# Mutating a minibinder against a DUF1820 family protein

The starting design is an 87-residue minibinder with four strands and two helices, modelled against a DUF1820 family protein from Pseudomonadota. It lays the edges of its sheet against the target's strands and brings both helices into contact.

Target sequence: MSADDAIYRVQFKTEQHYYDLYVRHVFPADMAGFICLEGFLFHEETQVLIDPRVEKLTAEFGDVSTAFVPYHQIIRIDKVERQGESRIQNAPSSGNPKIKPFPPVL

Starting binder: SIKVLARVIFEVNNFNVQIDLNDDGTLAVEILHYDPEEDELTIYNGTVRAKDPEEFAKKISYLIETDDKDLFEQLKLAYKLAVKKAQ

Structure prediction before any mutation:
């Protein structure tokens, strides 16, 4: 019951993305160097409004039970009283990437 | 749709990696590799199966044609984290 009251805002980054997520649980992974994020909280809305690419990337966490992120990529973690809007934003890119899908595997 | 049991996100050297362990036992991988000398970004993606961390790291390293040792070790760790969580 009391665990359902906690909300954490977790900000972390890679060179390609900036993550700003709201979760119910943040705890160390069993292995050193990673933190676990569980209980993702999303704005349950249709495809309206802000930036559809941001909403698409953020919605992809909707089917994720647990995410693992290295401590050194964490910008900050805050315990907050209210859920905000979770967002994943692309970093600026320098051009069109080459896309190399894995070949079909047996 | 497929449920993602665990997602591991990390970067090492110029690789940005996301690994999803799906509920059907497959591993969906996306790797963004930036080559600073060519100023070129390559995106590798696909789904694999692997029985252990060594096999996983070897398959991915082969598929993206790298011998990066730091990436190899991090791929093994990511596999272990995802699979242990799903048990």
């Amino acid at each position: 019951m009391s665990a359902d009251d906690a909300i954490y805002r977790v900000q972390f980054k890679t060179e390609q993305h900036y993550y700003d997520l709201y979760v119910r649980h943040v705890f160390p992974a069993d292995m050193a160097g990673f933190i676990c994020l569980e209980g993702f909280l999303f704005h349950e809305e249709t495809q309206v409004l802000i930036d559809p690419r941001v909403e698409k990337l953020t919605a992809e966490f909707g089917d994720v039970s647990t995410a693992f992120v290295p401590y050194h990529q964490i910008i900050r973690i805050d315990k907050v009283e209210r859920q905000g809007e979770s967002r994943i934003q692309n970093a600026p890119s320098s051009g069109n990437p080459k896309i190399k899908p894995f070949p079909p595997v047996l | 749709s497929i449920k993602v049991l665990a997602r591991v996100i990390f970067e090492v050297n110029n690789f940005n990696v996301q690994i999803d362990l799906n509920d059907d036992g497959t591993l969906a991988v996306e790797i963004l590799h930036y080559d600073p000398e060519e100023d070129e970004l390559t995106i590798y993606n696909g789904t694999v199966r692997a029985k252990d961390p060594e096999e996983f790291a070897k398959k991915i390293s082969y598929l993206i044609e790298t011998d990066d040792k730091d990436l190899f070790e991090q791929l093994k760790l990511a596999y272990k984290l995802a699979v242990k969580k799903a048990q």

The binder's first strand pairs with the target around Thr66 and Phe68, and its fourth with the stretch from Lys98 to Phe102. Its first helix covers the target's Phe102, and its second rests on Met31, Phe34 and Phe68.

Every structure here, and every gain, loss or lack of change, is an estimate from computation rather than a measurement. Each mutant is built on and compared with the reference, the best design so far. All mutations are in the binder.

## Isoleucine 9 to serine

With isoleucine 9 changed to serine, computed binding goes down. Ile9, in the first strand, packs against the target's Phe12 and Tyr19. Serine keeps the backbone pairing with Phe68 but loses both aromatic partners, and the binder's nearby Glu11 loses its hydrogen bonds. A small polar side chain probably leaves this hydrophobic site underfilled.

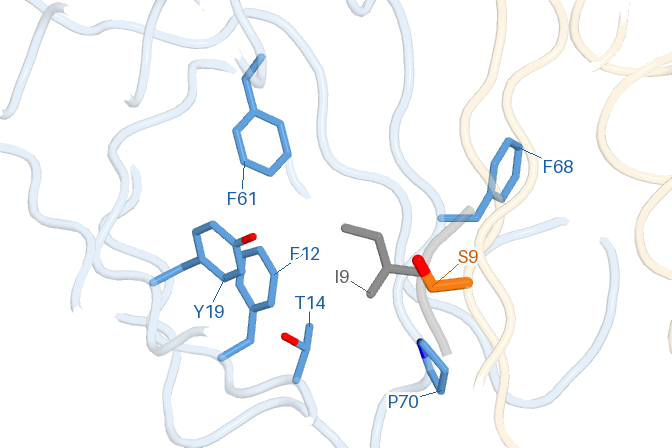
Isoleucine 9 to serine near the target's Phe12, Tyr19 and Phe68, with the old side chain gray, the new one orange and target residues blue. Dashes in these pictures mark polar contacts in a single prediction; a bond that most other predictions lack is treated as absent in the text.

## Glutamate 11 to aspartate

Changing glutamate 11 to aspartate is predicted to be advantageous. At the end of the first strand, both acids touch the target's Thr14 and Gln73 and hydrogen-bond to the backbone of Glu15. Aspartate adds packing against Glu15, although the like charges remain close. The shorter chain may simply fit more neatly. This mutant becomes the reference.

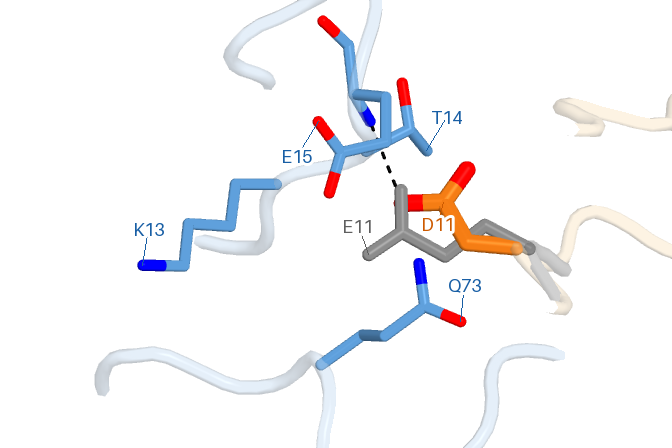
Glutamate 11 to aspartate beside the target's Thr14, Glu15 and Gln73.

## Tyrosine 34 to isoleucine, aspartate 39 to asparagine

Together, tyrosine 34 to isoleucine and aspartate 39 to asparagine leave computed binding about level. In the third strand, Tyr34 only grazes the target's Ser94, and isoleucine only grazes Gln16. In the fourth, asparagine drops the hydrogen bond that Asp39 makes to Ser94. Both positions look peripheral, and neither mutation is kept.

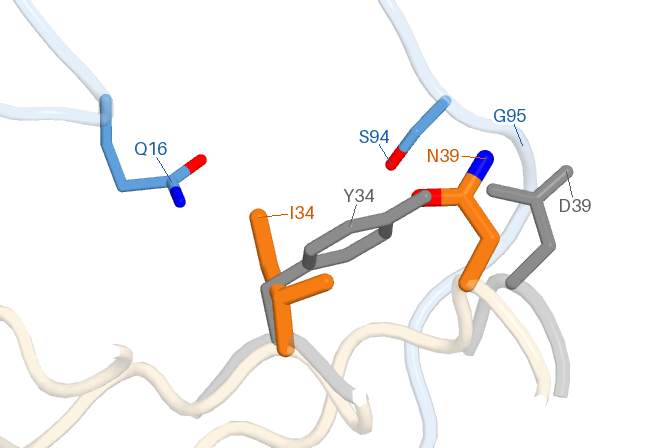
Tyrosine 34 to isoleucine and aspartate 39 to asparagine, with the target's Gln16, Ser94 and Gly95.

## Isoleucine 9 to serine, asparagine 16 to aspartate

The mutant combining isoleucine 9 to serine with asparagine 16 to aspartate is expected to be a much weaker binder. It docks differently. Position 9 leaves the target's Phe12 and Phe68 to pair with Leu49, while position 16, in the second strand, trades Gln16 for salt bridges to Arg53 and Arg87. These attractive contacts evidently do not make up for the original arrangement.

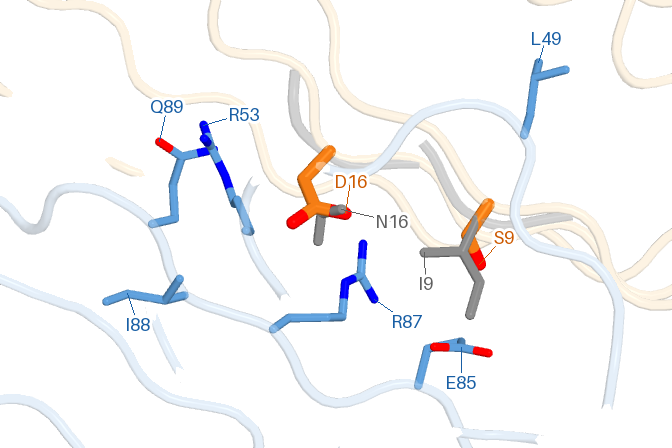
Isoleucine 9 to serine and asparagine 16 to aspartate near the target's Leu49, Arg53 and Arg87, with the old binder laid onto the new pose.

## Asparagine 16 to aspartate, asparagine 45 to tyrosine

Pairing asparagine 16 to aspartate with asparagine 45 to tyrosine is expected to enhance affinity. Asn45, in the fourth strand, offers only backbone pairing with the target's Phe102. Tyrosine extends that pairing to Lys100 and lays its ring against Val54, Leu57, Ile99 and Pro101, a nonpolar patch well suited to an aromatic.

Where Asn16 merely touches the target's Gln16, aspartate hydrogen-bonds to Thr14 and to the backbone of Glu15 and Gln16. A carboxylate is a good acceptor for such a loop, which may offset the nearby charge of Glu15. Either mutation could be responsible, and both enter the reference.

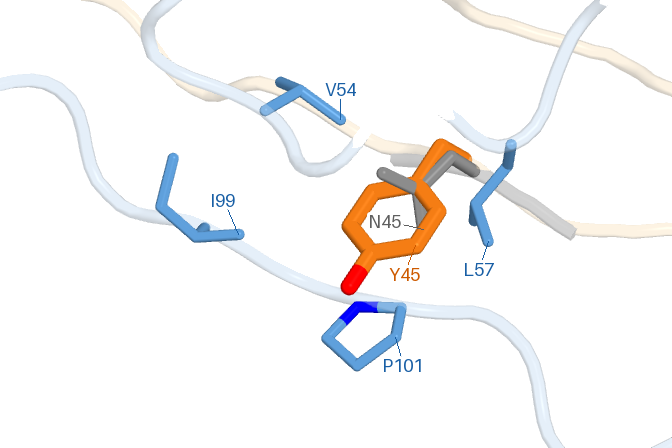
Asparagine 45 to tyrosine among the target's Val54, Leu57, Ile99 and Pro101.

## Isoleucine 9 to serine, aspartate 11 to phenylalanine

Computed binding falls sharply when isoleucine 9 becomes serine and aspartate 11 becomes phenylalanine. The binder shifts to another pose, with Ser9 against the target's Glu85 and Phe11 against Arg53. Gone are Ile9's aromatic contacts, which by now include Phe61, and Asp11's hydrogen bonds. Serine is already unfavorable alone, and a ring cannot replace the carboxylate as an acceptor, so both may contribute.

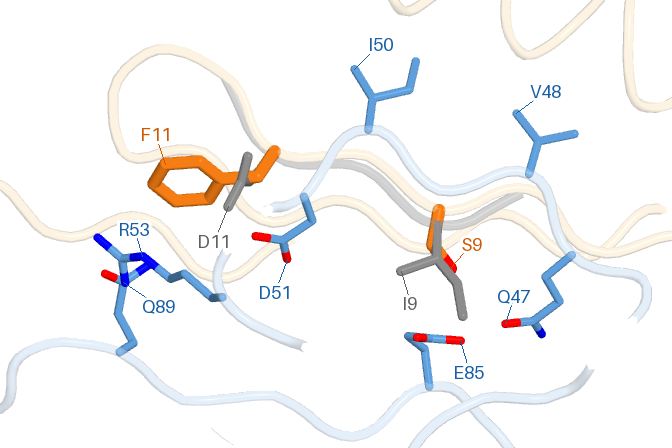
Isoleucine 9 to serine and aspartate 11 to phenylalanine near the target's Arg53 and Glu85, with the old binder laid onto the new pose.

## Arginine 7 to leucine, phenylalanine 15 to arginine

Arginine 7 to leucine with phenylalanine 15 to arginine ranks far worse, and the complex cannot be modelled reliably. In the reference, Arg7 lies along the target's Phe61, Val64 and Ala67 while its backbone pairs with Thr66 and Phe68. Phe15, in the second strand, hardly reaches the target. Leucine may lack arginine's reach, or the new charge at 15 may disturb the binder's fold.

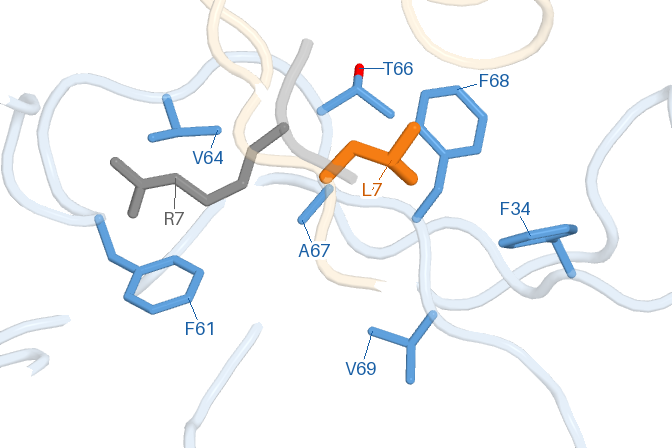
Arginine 7 to leucine near the target's Phe61, Val64 and Ala67, with the mutant laid onto the reference pose.

## Glutamine 74 to glutamate, leucine 81 to isoleucine

Glutamine 74 to glutamate plus leucine 81 to isoleucine is predicted to be severely damaging, leaving no trustworthy pose. Both lie in the second helix, where Gln74 just brushes the target's Phe34 and Leu81 nestles against Met31, Phe34 and Phe68. Isoleucine branches closer to the backbone and may fit poorly, but the added charge at 74 cannot be excluded as the cause.

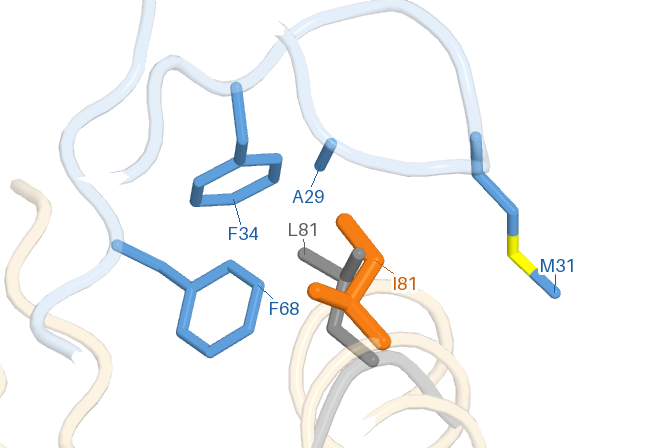
Leucine 81 to isoleucine with the target's Met31, Phe34 and Phe68.

## Aspartate 11 to tyrosine, leucine 81 to glutamate

Mutating aspartate 11 to tyrosine and leucine 81 to glutamate is expected to reduce affinity greatly. No convincing complex emerges. On the reference pose, a bulky ring would replace the small acceptor at the target's Glu15 backbone, and a charge would face Met31, Phe34 and Phe68. This mutant alone cannot apportion the loss.

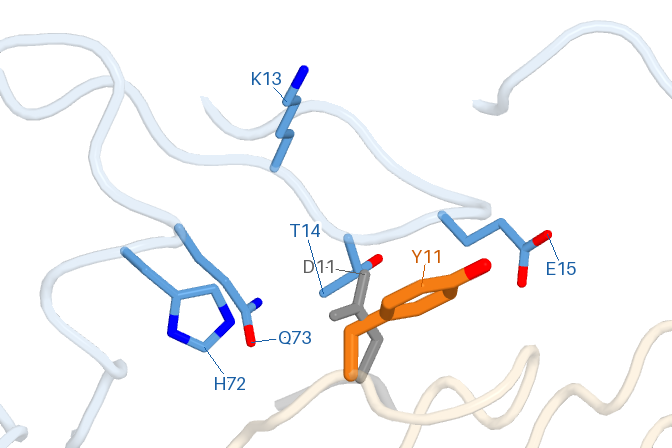
Aspartate 11 to tyrosine near the target's Thr14, Glu15 and Gln73, with the mutant laid onto the reference pose.

## Isoleucine 9 to leucine

Isoleucine 9 to leucine is predicted to be tolerated, ranking about the same. Leucine loses the target's Tyr19 but holds on to Phe12, Phe61 and the pairing with Phe68. Set beside serine, this suggests that hydrophobic bulk matters more here than exact branching. The reference keeps isoleucine.

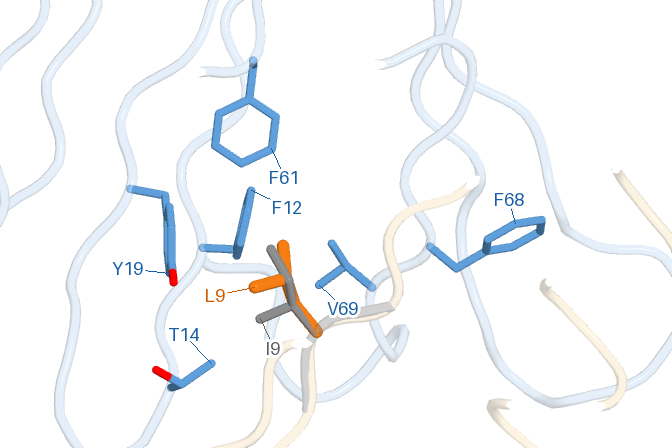
Isoleucine 9 to leucine among the target's Phe12, Tyr19 and Phe61.

## Valine 8 to aspartate, threonine 42 to serine

Valine 8 to aspartate with threonine 42 to serine sends computed binding far down, and the pose changes. Val8, in the first strand, packs on the target's Phe68, whereas aspartate finds no lasting partner. In the fourth strand, serine gives up Thr42's contact with Lys98 but keeps Lys100 and hydrogen-bonds to it. I suspect the aspartate, a poor strand former and poor company for a phenyl ring, though it is not tested alone.

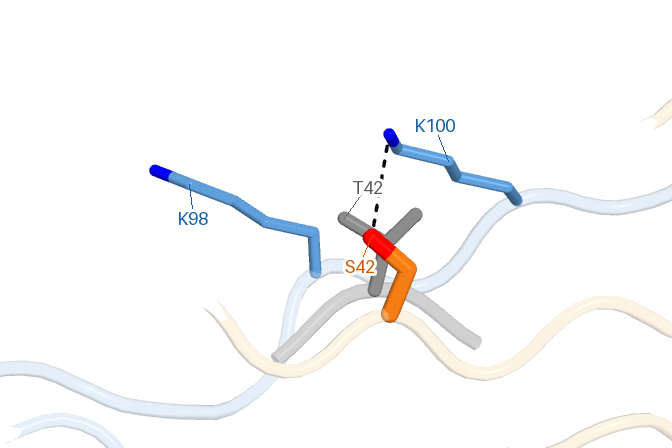
Threonine 42 to serine with the target's Lys98 and Lys100, the old binder laid onto the new pose.

## Glutamate 30 to isoleucine

Glutamate 30 to isoleucine makes no appreciable difference to computed binding. It removes a third-strand charge from beside the target's Asp51 and adds packing on Val54. However, the binder's Ile43 loses Arg53 and Val54, and its Tyr44 loses Phe102, so the gains and losses may cancel. The reference stands.

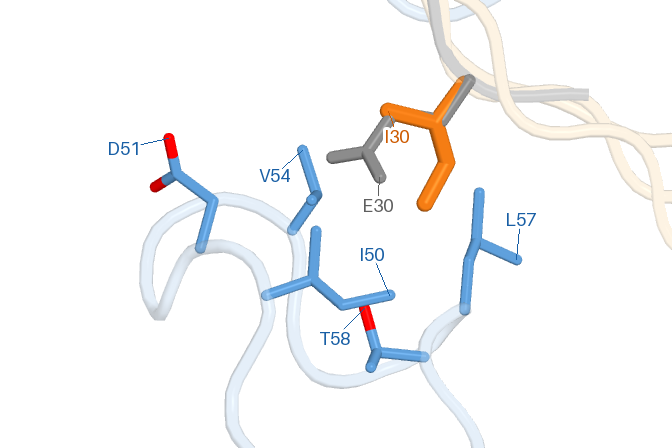
Glutamate 30 to isoleucine near the target's Asp51, Val54 and Leu57.

## Phenylalanine 10 to tyrosine, asparagine 14 to histidine

With phenylalanine 10 to tyrosine and asparagine 14 to histidine, the design is expected to be a far weaker binder, and its placement becomes uncertain. In the reference, Phe10 of the first strand packs on the target's Pro70, and Asn14, in the following loop, touches Glu15. Both replacements are larger and might crowd these sites, but the contacts do not explain so large a drop.

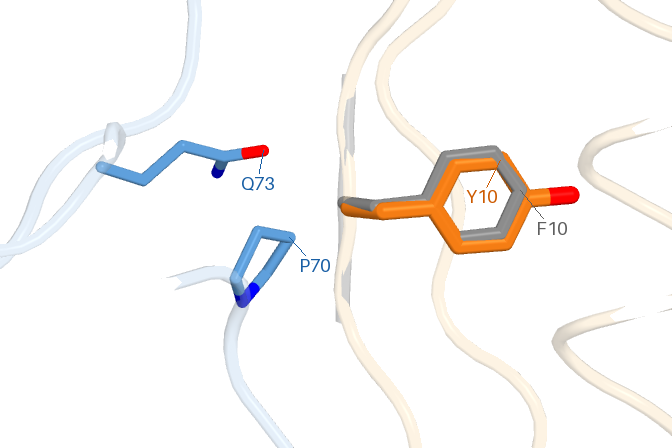
Phenylalanine 10 to tyrosine beside the target's Pro70 and Gln73, with the mutant laid onto the reference pose.

## Leucine 81 to glutamate

On its own, leucine 81 to glutamate is predicted to be highly damaging, with no dependable docking. The target's Met31, Phe34 and Phe68 enclose the leucine and offer nothing to compensate a carboxylate for losing its water, which is the likely reason. This mutation would suffice to explain the earlier loss alongside Tyr11, leaving that tyrosine's own effect unknown.

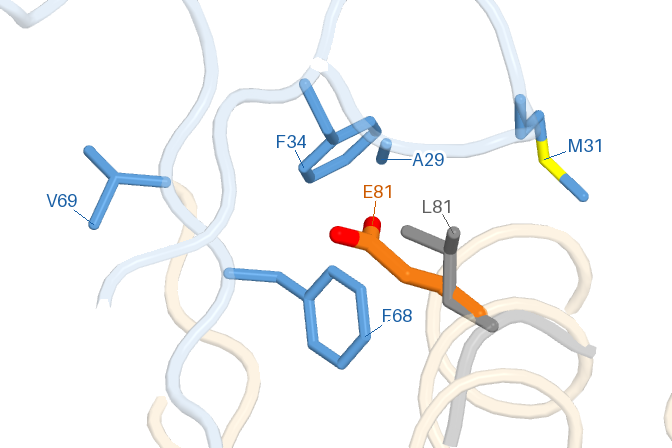
Leucine 81 to glutamate facing the target's Met31, Phe34 and Phe68, with the mutant laid onto the reference pose.

## Lysine 84 to glutamate

Lysine 84 to glutamate ranks essentially level with the reference. This second-helix lysine forms a salt bridge with the target's Asp30 in the starting design, but scarcely touches it in the current reference, and glutamate only skims Met31. The position is probably exposed enough to accept either charge. Lysine stays.

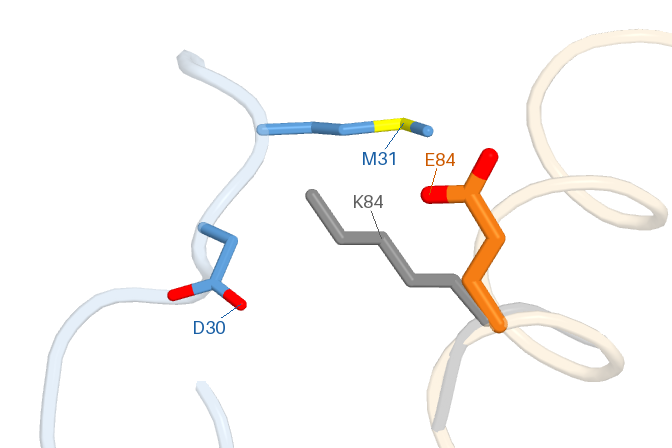
Lysine 84 to glutamate near the target's Asp30 and Met31.

## Glutamate 30 to isoleucine, lysine 59 to isoleucine

Computed binding goes up when glutamate 30 and lysine 59 both become isoleucine. Ile30 again removes the charge near the target's Asp51, and now packs on Leu57 and Thr58 as well as Val54. The binder's Arg7 and Gln18 also gain hydrogen bonds to Thr58.

Position 59, in the first helix, has no persistent target contact with either side chain. Since Ile30 alone is neutral, Ile59 seems to help indirectly, by itself or in concert with it, although the contacts do not show how. Both are carried into the reference.

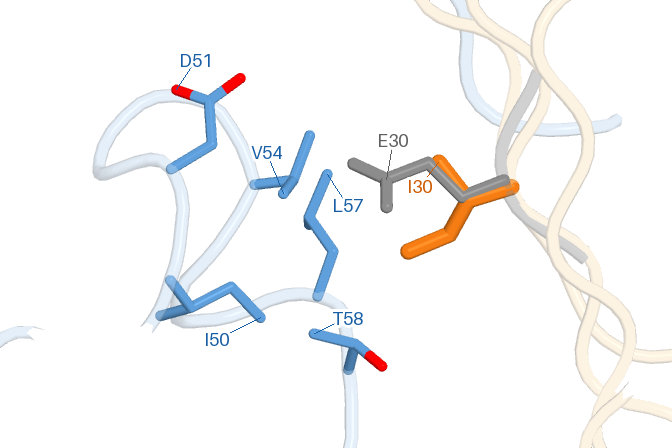
Glutamate 30 to isoleucine with the target's Val54, Leu57 and Thr58.

## Glutamate 40 to aspartate, leucine 81 to glutamate

Glutamate 40 to aspartate combined with leucine 81 to glutamate ranks far worse, without a credible pose. Glu40, in the fourth strand, forms a salt bridge with the target's Lys98 that a shorter acid might struggle to keep. But placing glutamate against Met31, Phe34 and Phe68 already causes such a loss alone, so we learn little about Asp40.

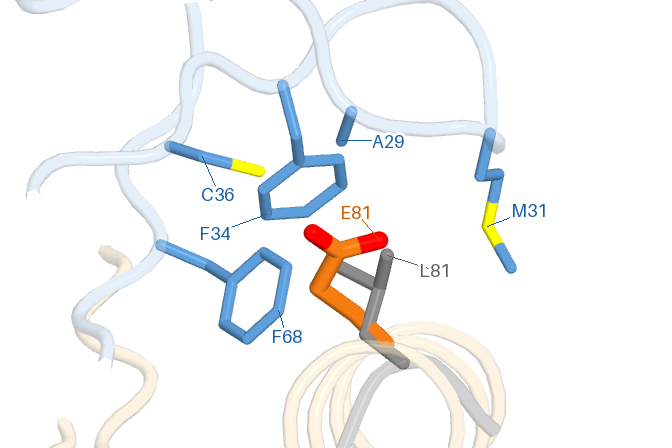
Leucine 81 to glutamate near the target's Met31, Phe34 and Phe68, with the mutant laid onto the reference pose.

## The resulting design

The best design carries glutamate 11 to aspartate, asparagine 16 to aspartate, glutamate 30 to isoleucine, asparagine 45 to tyrosine and lysine 59 to isoleucine. It ranks far better than the start, and its interface is predicted with confidence.

Final binder: SIKVLARVIFDVNNFDVQIDLNDDGTLAVIILHYDPEEDELTIYYGTVRAKDPEEFAKIISYLIETDDKDLFEQLKLAYKLAVKKAQ

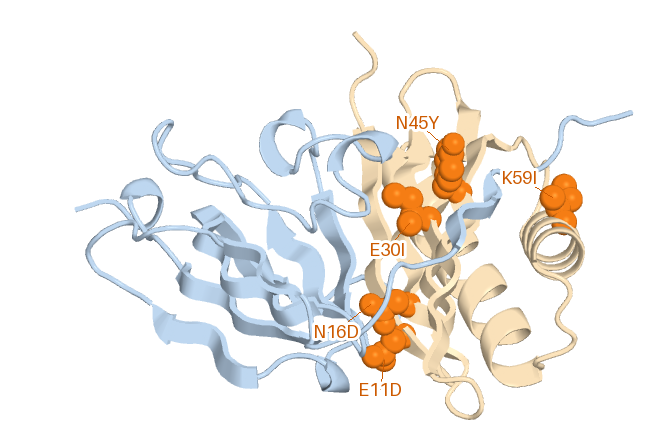
The whole final complex, with the target pale blue, the binder pale orange and the side chains that differ from the start as orange spheres.

## What this target wants

The predictions favor a binder that pairs its strand edges with the target at Thr66 to Phe68 and Lys98 to Phe102, and covers the neighboring nonpolar patches. The clearest preferences are isoleucine or leucine at binder position 9, against Phe12 and Phe61, and leucine at 81, against Met31, Phe34 and Phe68.

Near the target's loop from Thr14 to Gln16, they favor short hydrogen-bond acceptors: aspartate at 11 and, on evidence from a double mutant, at 16. Tyr45 and Ile30 suit the surface around the target's Val54 and Leu57, though each improves the ranking only with a second mutation, Asp16 and Ile59 respectively.

The binder's Arg7, Val8 and Phe10 are prudent to keep, although they are changed only in double mutants, while positions 34, 39 and 84 appear more forgiving. Above all, the predictions argue against a small polar residue at 9 and a negative charge at 81.